User: An arginine sits on a strand of my target, thioredoxin from Larkinella rosea, beside a patch of hydrophobic side chains. The binder is a nanobody, and both chains are numbered sequentially, without an antibody numbering scheme.

Target: MKYSDSRPHPAPIAKAVLLIFMPPERTARSQRASVRSLANSLQQHLGNQARVLKIDEATQPDVFRSFEITQTPSFVLVRQGVELWRQVGMTDEELLTLLSKRLQTS

Starting nanobody: QVKLEESGGGLVQAGGSLRLSCAASGSTSTILEMGWFRQAPGKEREFVADIQTDDGDTYYADSVKGRFTIYRDNYKNTVYLQMNSLKPEDTAVYYCNALSFISLGYYWGQGTQVTVSS

Backbone model:
């Protein structure tokens, strides 16, 4: 990392993004519907703390490749160019609670 | 690299309308979403609206819902913010932003001034 500027900068706006890599329509219809419902609920509860973006491999294969996604659903939380957290697959744990905790400590 | 250029700002009377434009150039295929933030003097930059490039899903700050509309022209890689029923509280520099999946971060425009007189 280069030493390029020692003076304070205006901080960039710290809006987080949750990327949800969706199950494929053709082979995982039921799971895809569940994940879509979860994504809508997460966006509602997260409000301005994070934007929830759904990524579809059929239309956005380069995004899957860039994040090295090999299983769906996958969840990747980023802020200010930094990946804060990721999860492969669904979990029993309340995802909203986990995300809220990560957004507070990051 | 993505470059963003805003236009359409200006002076308008309360109750009036303006349309802001933000043209993206460079590596525009890497953009996942584009949006608008605003900053009034002495305040922090605050979210206004955004739109996802894939499905066109939109999201608005509560303070602008029903008055502002964000939309995209896919042919020109341009996002617009239609601002209606403007209030003096909407006076700010409006910044376009874009999220790129390559940089994992936001690119920002230089801003365009909107001034709403009472």
């Amino acid at each position: 990392m280069k030493y390029s500027d020692s003076r304070p900068h205006p901080a960039p706006i710290a809006k987080a993004v949750l990327l949800i890599f969706m199950p494929p329509e053709r082979t995982a219809r039921s799971q895809r519907a569940s994940v879509r419902s979860l994504a809508n609920s997460l966006q509602q509860h997260l409000g301005n703390q994070a934007r929830v973006l759904k990524i579809d491999e059929a239309t956005q294969p380069d995004v899957f490749r860039s994040f090295e996604i090999t299983q769906t659903p996958s969840f990747v939380l980023v802020r200010q160019g930094v990946e804060l957290w990721r999860q492969v697959g669904m979990t029993d744990e309340e995802l909203l609670t986990l995300l809220s905790k990560r957004l507070q400590t990051s | 690299q993505v470059k963003l250029e805003e236009s359409g700002g200006g002076l308008v009377q309360a109750g009036g309308s303006l349309r802001l434009s933000c043209a993206a150039s460079g590596s525009t295929s890497t953009i996942l979403e584009m949006g608008w933030f605003r900053q009034a003097p002495g305040k922090e930059r605050e979210f206004v609206a955004d739109i996802q490039t894939d499905d066109g899903d939109t999201y608005y700050a509560d303070s602008v819902k029903g008055r502002f509309t964000i939309y995209r022209d896919n042919y020109k890689n341009t996002v617009y913010l239609q601002m209606n029923s403007l209030k003096p509280e909407d006076t700010a520099v409006y910044y376009c932003n874009a999220l790129s999946f390559i940089s994992l971060g936001y690119y920002w425009g230089q801003g365009t001034q909107v001034t709403v007189s009472s």

Reply: That is the target's Arg51, near its Val17 and Leu53. All structures and binding outcomes here are computer predictions, not measurements. Each design makes replacements in the running best, initially your starting nanobody, and is compared with it.

User: Binder Leu104, in CDR3, touches target Phe67 and Gly81, with a backbone hydrogen bond to the latter. Should I expect p.Leu104Thr to leave binding intact, or change it?

Reply: Expect a large change for the worse, with no reliable placement on the target. Threonine, short and branched near the backbone, may fit this spot poorly.

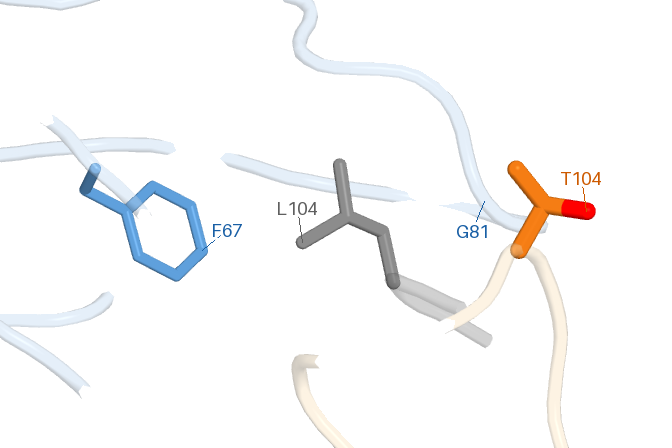
Binder p.Leu104Thr is overlaid on the earlier pose near target Phe67 and Gly81, with the old side chain gray, the new one orange and target residues blue. Dashes in these pictures mark polar contacts in a single prediction; a bond that most other predictions lack is treated as absent in the text.

User: Binder Thr53, in CDR2, has no stable target contact. Would p.Thr53Leu make the binder better?

Reply: Probably, yes: predicted binding improves, and this becomes the running best. Leucine makes no stable contact either, so contacts don't explain the gain.

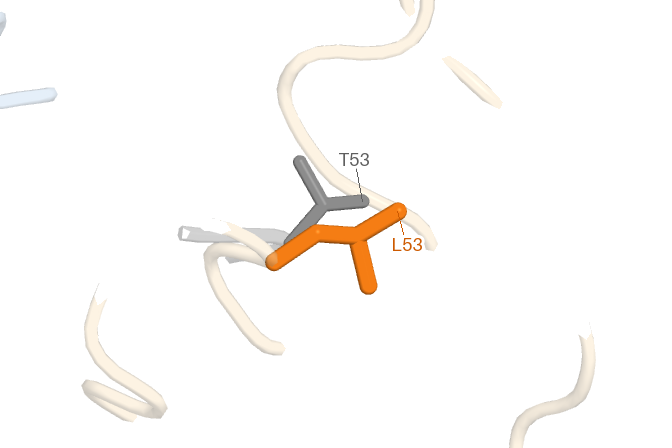
Binder p.Thr53Leu is shown, with no target residue close enough to draw.

User: Binder Ser103, in CDR3, grazes target Gly81. Would p.Ser103Gly strengthen the grip?

Reply: No, predicted binding stays roughly where it was, so serine remains. Glycine also grazes that residue, while binder Leu104 loses its packing there. The serine side chain seems to contribute little.

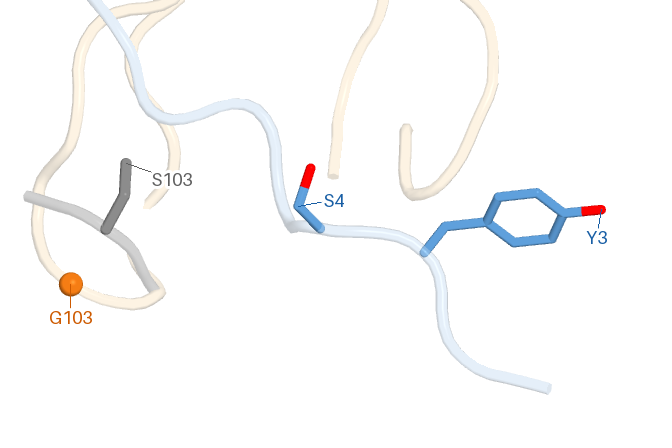
Binder p.Ser103Gly is shown with target Tyr3 and Ser4.

User: Binder Gln52, in CDR2, rests on target Leu53 and hydrogen-bonds to the backbone of target Lys54. Is p.Gln52Glu an upgrade or a downgrade?

Reply: A large predicted downgrade, with no dependable pose. Glutamate loses the amide's hydrogen-bond donor and brings a charge that may be costly against this strand.

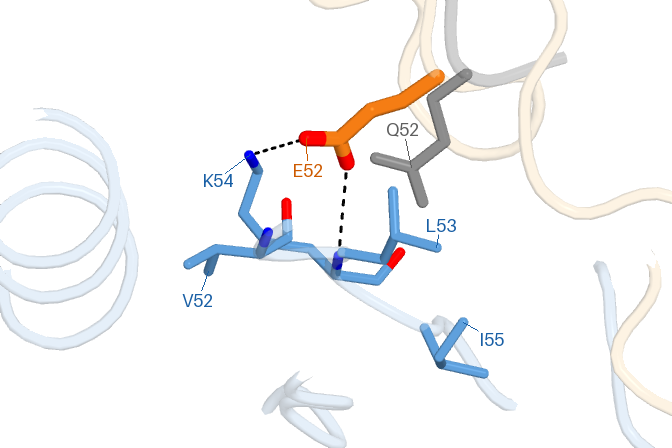
Binder p.Gln52Glu is shown with target Val52, Leu53, Lys54 and Ile55.

User: At those same positions, facing target Leu53, Lys54 and Gly81, should I expect p.Gln52Glu + p.Ser103Thr to change binding?

Reply: Yes, the prediction is far worse, again without a settled pose. Glutamate alone does that, so threonine's own effect is unclear.

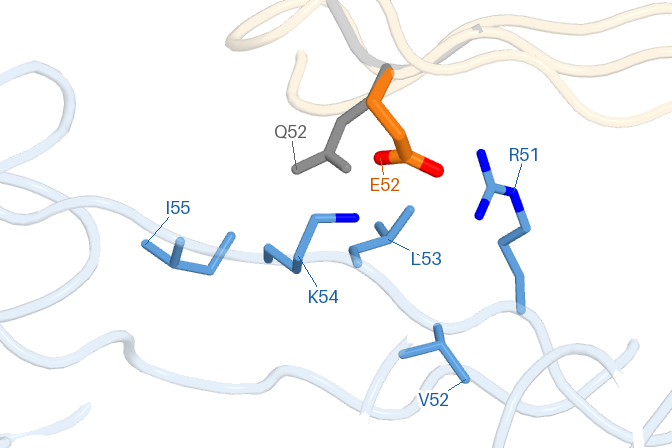
Binder p.Gln52Glu is overlaid on the earlier pose beside target Arg51 through Ile55.

User: Binder Asp54, in CDR2, hydrogen-bonds to target Thr59 and touches Gln60, while binder Tyr106, in CDR3, meets target Val17. Would p.Asp54Ala + p.Tyr106Phe make the binder better?

Reply: Probably not; it looks far worse. The nanobody shifts, putting its Ala54 against target Lys54, Ile55 and Asp56, and its Phe106 against target Ala11 and Pro12. Binder Leu104 leaves target Phe67. Both replacements remove polar groups that might steady the pose, but neither is isolated.

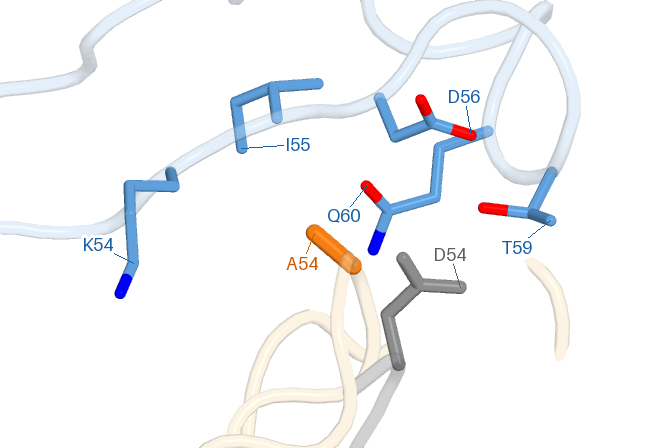
Binder p.Asp54Ala is shown with target Lys54, Ile55, Asp56, Thr59 and Gln60.

User: Binder Leu99, in CDR3, also touches target Val17, and binder Asp54 still meets target Thr59 and Gln60. Would p.Asp54Ala + p.Leu99Phe strengthen the grip?

Reply: Yes, predicted binding strengthens greatly, and both enter the running best. Alanine keeps target Gln60, and phenylalanine spans target Val17, Leu53 and Val78. Binder Glu33 gains a salt bridge to target Arg51, though binder Gln52 loses its hydrogen bond. The ring plausibly fills the hydrophobic patch better, but the credit belongs to the pair.

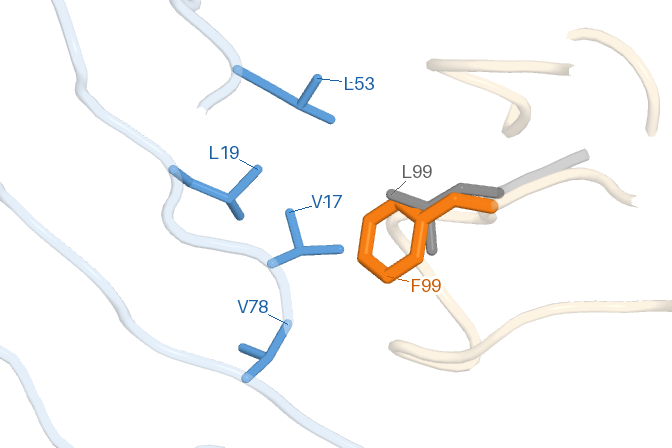
Binder p.Leu99Phe is shown with target Val17, Leu19, Leu53 and Val78.

User: Binder Tyr106 now touches target Lys15 and Val17. Is p.Tyr106Asn an upgrade or a downgrade?

Reply: A predicted downgrade. Asparagine keeps the lysine contact but loses the valine, probably being too small and polar to cover it.

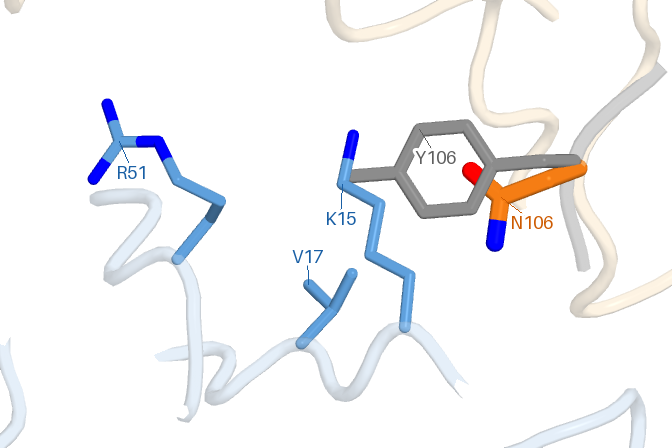
Binder p.Tyr106Asn is shown with target Lys15, Val17 and Arg51.

User: Binder Asp50, in CDR2, forms a salt bridge with target Arg51. Should I expect p.Asp50Tyr to leave binding intact?

Reply: No, expect it to be far worse. Tyrosine finds no lasting contact, and the pose shifts, pulling binder Phe99 off target Val78 and binder Leu104 off target Phe67. The charge pair may hold the nanobody in register.

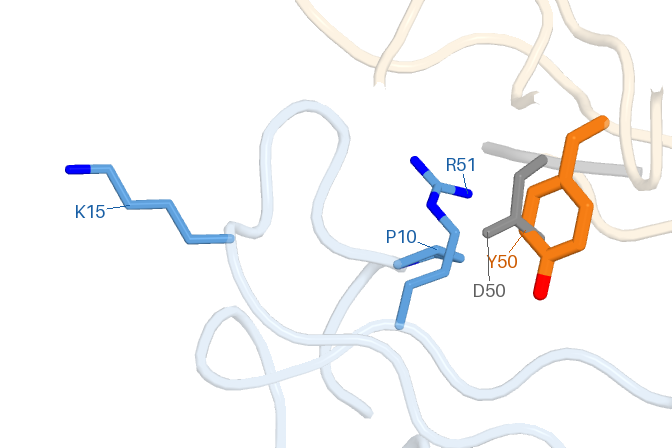
Binder p.Asp50Tyr is shown with target Pro10, Lys15 and Arg51.

User: Would p.Asp50Leu, at that same salt bridge, make the binder better?

Reply: Probably not; it looks far worse too. Leucine lands on target Pro12 in a shifted pose, and those CDR3 contacts vanish again. Leucine is closer to aspartate in size, which points to the missing charge.

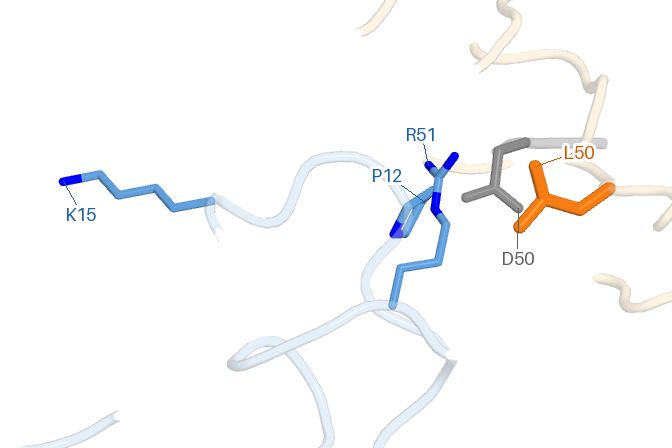
Binder p.Asp50Leu is shown with target Pro12, Lys15 and Arg51.

User: Binder Glu33, in CDR1, also pairs with target Arg51 and touches target Leu53. Would p.Glu33Leu strengthen the grip?

Reply: Yes, predicted binding strengthens, giving a new running best. Leucine lies against both residues, binder Asp57 takes up a salt bridge with the arginine, and binder Gln52 regains its hydrogen bond. A nonpolar side chain probably suits the target's leucine and the arginine's stem, while other acids handle the charge.

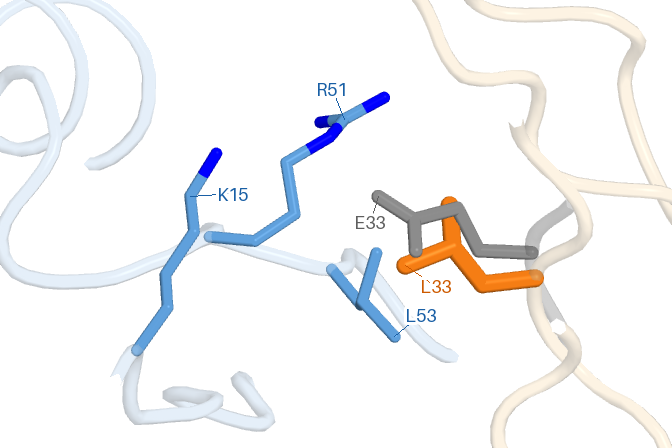
Binder p.Glu33Leu is shown with target Lys15, Arg51 and Leu53.

User: With binder Gln52 on target Leu53 and again bonded to the Lys54 backbone, is p.Gln52Arg an upgrade or a downgrade?

Reply: A predicted downgrade. Arginine keeps the leucine contact but loses the bond, and sits near target Arg51 and Lys54, which likely repel it. Since glutamate also fares badly, a neutral amide seems the better fit.

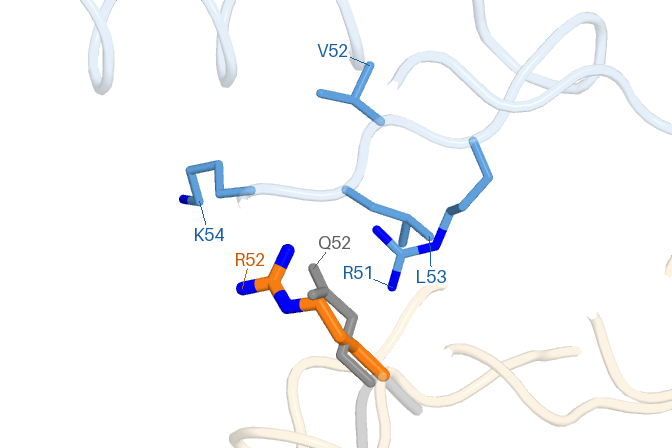
Binder p.Gln52Arg is shown with target Arg51, Val52, Leu53 and Lys54.

User: In CDR3, binder Phe99 covers target Val17 and Val78, and binder Phe101 meets the target's helical Asp62, Val63 and Ser66. Should I expect p.Phe99Val + p.Phe101Leu to change binding?

Reply: Yes, the prediction is much worse. Valine only brushes target Val17, leucine loses target Ser66, and binder Tyr106 slips off target Val17. The smaller side chains probably leave this surface underfilled.

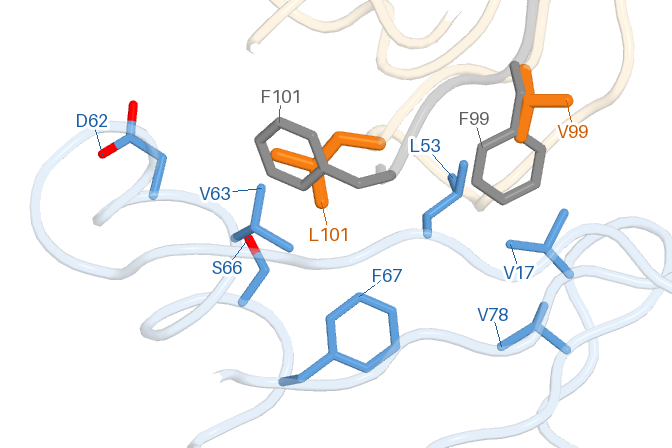
Binder p.Phe99Val + p.Phe101Leu is shown with target Val17, Leu53, Asp62, Val63, Ser66, Phe67 and Val78.

User: Binder Leu32, in CDR1, touches target Leu53. Would p.Leu32Trp make the binder better?

Reply: Probably not; it looks far worse. Tryptophan reaches target Leu19, Leu53, Ile55 and Val63, but binder Phe101 loses target Asp62 and Ser66. The bulky ring may crowd it off the helix.

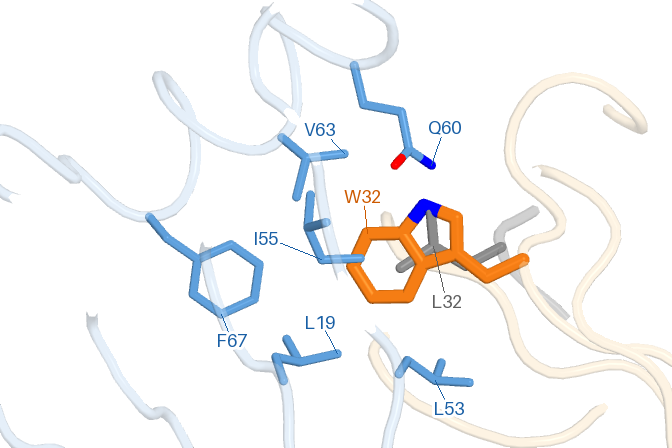
Binder p.Leu32Trp is shown with target Leu19, Leu53, Ile55, Gln60, Val63 and Phe67.

User: Binder Asp50 still pairs with target Arg51. Would p.Asp50Lys strengthen the grip?

Reply: No, the predicted grip weakens sharply, and no trustworthy pose emerges. Lysine presumably turns attraction into repulsion.

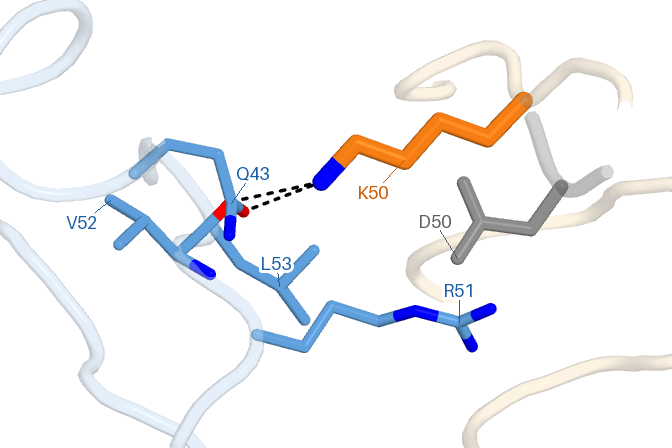
Binder p.Asp50Lys is shown with target Gln43, Arg51, Val52 and Leu53.

User: Binder Ser103 grazes target Gly81, and binder Leu104 meets target Phe67, Val78 and Gly81. Is p.Ser103Tyr + p.Leu104Asn an upgrade or a downgrade?

Reply: A predicted downgrade. Both keep their contacts, including the backbone hydrogen bond, but binder Gln52 loses its bond and binder Asp57 its salt bridge. Polar asparagine may suit these hydrophobic neighbors less well, though tyrosine could share the blame.

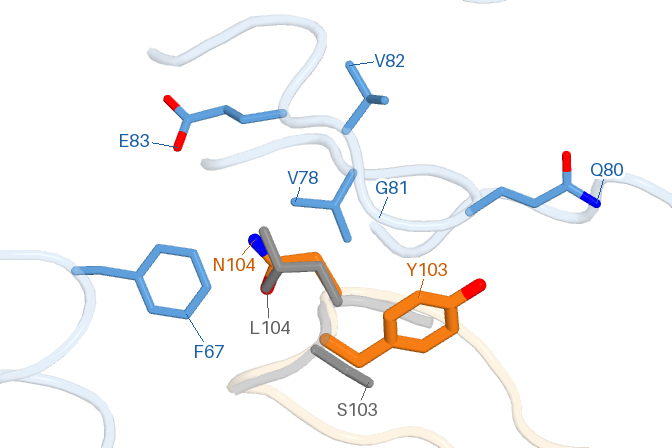
Binder p.Ser103Tyr + p.Leu104Asn is shown with target Phe67, Val78 and Gln80 through Glu83.

User: In CDR2, binder Thr58 skims target Arg51, and binder Tyr59 touches target Gln43 and Arg51. Should I expect p.Thr58Lys + p.Tyr59Leu to leave binding intact?

Reply: Yes, it is predicted to stay about the same, so the running best stands. Lysine makes no stable contact, leucine keeps both of tyrosine's partners, and binder Asp57 gains a salt bridge to target Lys54. The aromatic ring appears dispensable here.

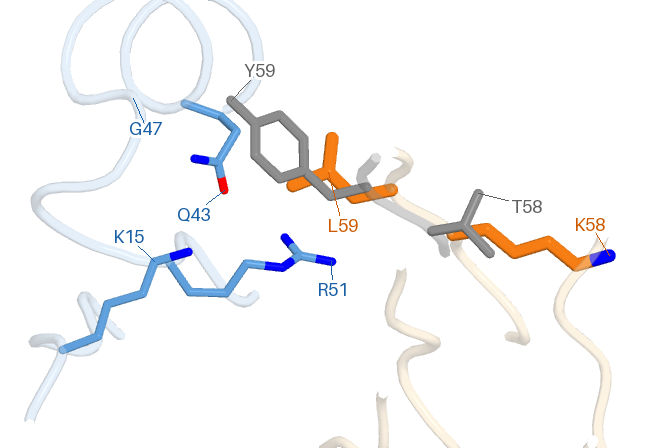
Binder p.Thr58Lys + p.Tyr59Leu is shown with target Lys15, Gln43, Gly47 and Arg51.

User: Binder Phe101 lies across target Asp62, Val63 and Ser66. Would p.Phe101Leu alone make the binder better?

Reply: Probably not; it looks worse. Leucine touches target Val63 and Phe67 instead, suggesting a flat ring covers the helix better. The drop is milder than when paired with p.Phe99Val, implying that binder Phe99 matters too.

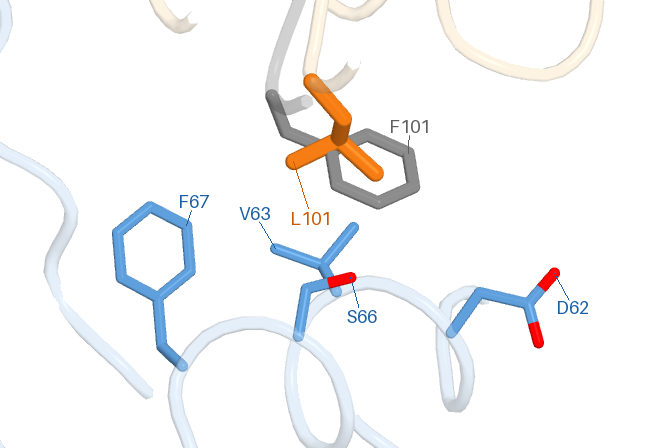
Binder p.Phe101Leu is shown with target Asp62, Val63, Ser66 and Phe67.

User: Binder Leu32 touches target Leu53, and binder Asp57, in CDR2, pairs with target Arg51. Would p.Leu32Val + p.Asp57Glu strengthen the grip?

Reply: No, predicted binding stays roughly level, and neither is kept. Valine lightly contacts target Leu53, Gln60 and Val63, glutamate pairs with target Lys54 instead, and binder Leu33 leaves target Arg51. One salt bridge may substitute for the other.

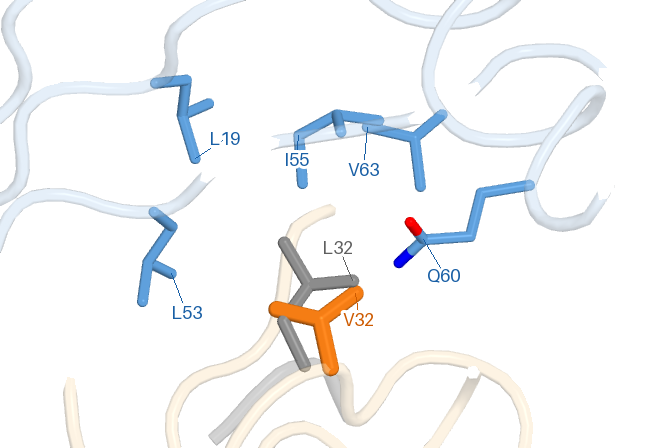
Binder p.Leu32Val is shown with target Leu19, Leu53, Ile55, Gln60 and Val63.

User: Which design is best overall, and what does this target want?

Reply: The best carries p.Glu33Leu + p.Thr53Leu + p.Asp54Ala + p.Leu99Phe. It has a confidently modelled interface and is predicted to bind far better than the start.

Final nanobody: QVKLEESGGGLVQAGGSLRLSCAASGSTSTILLMGWFRQAPGKEREFVADIQLADGDTYYADSVKGRFTIYRDNYKNTVYLQMNSLKPEDTAVYYCNAFSFISLGYYWGQGTQVTVSS

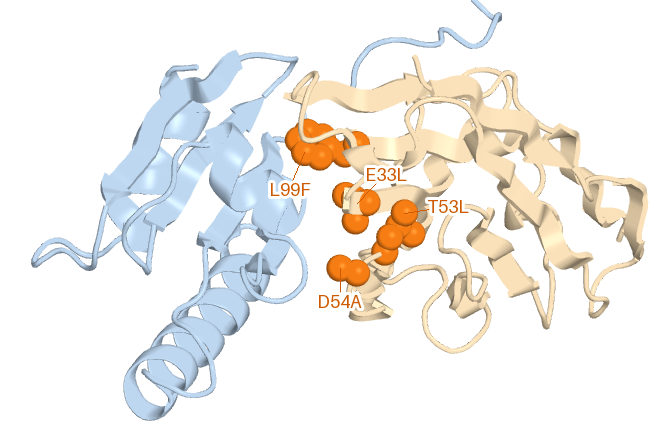
The whole final complex is shown with the target pale blue, the binder pale orange and side chains differing from the start as orange spheres.

The predictions favor binder Asp50 opposite target Arg51, leucine at binder position 33, and neutral Gln52 along the target's strand. In CDR3, they favor Phe99 and Tyr106 over target Val17, Phe101 on the target's helix, and Leu104 against target Phe67, Val78 and Gly81. Binder Leu53 helps for reasons unclear, and positions 57 to 59 and 103 seem more forgiving.

They disfavor losing the acid at binder position 50, either charge at 52, tryptophan at 32, and smaller or more polar replacements for those CDR3 anchors.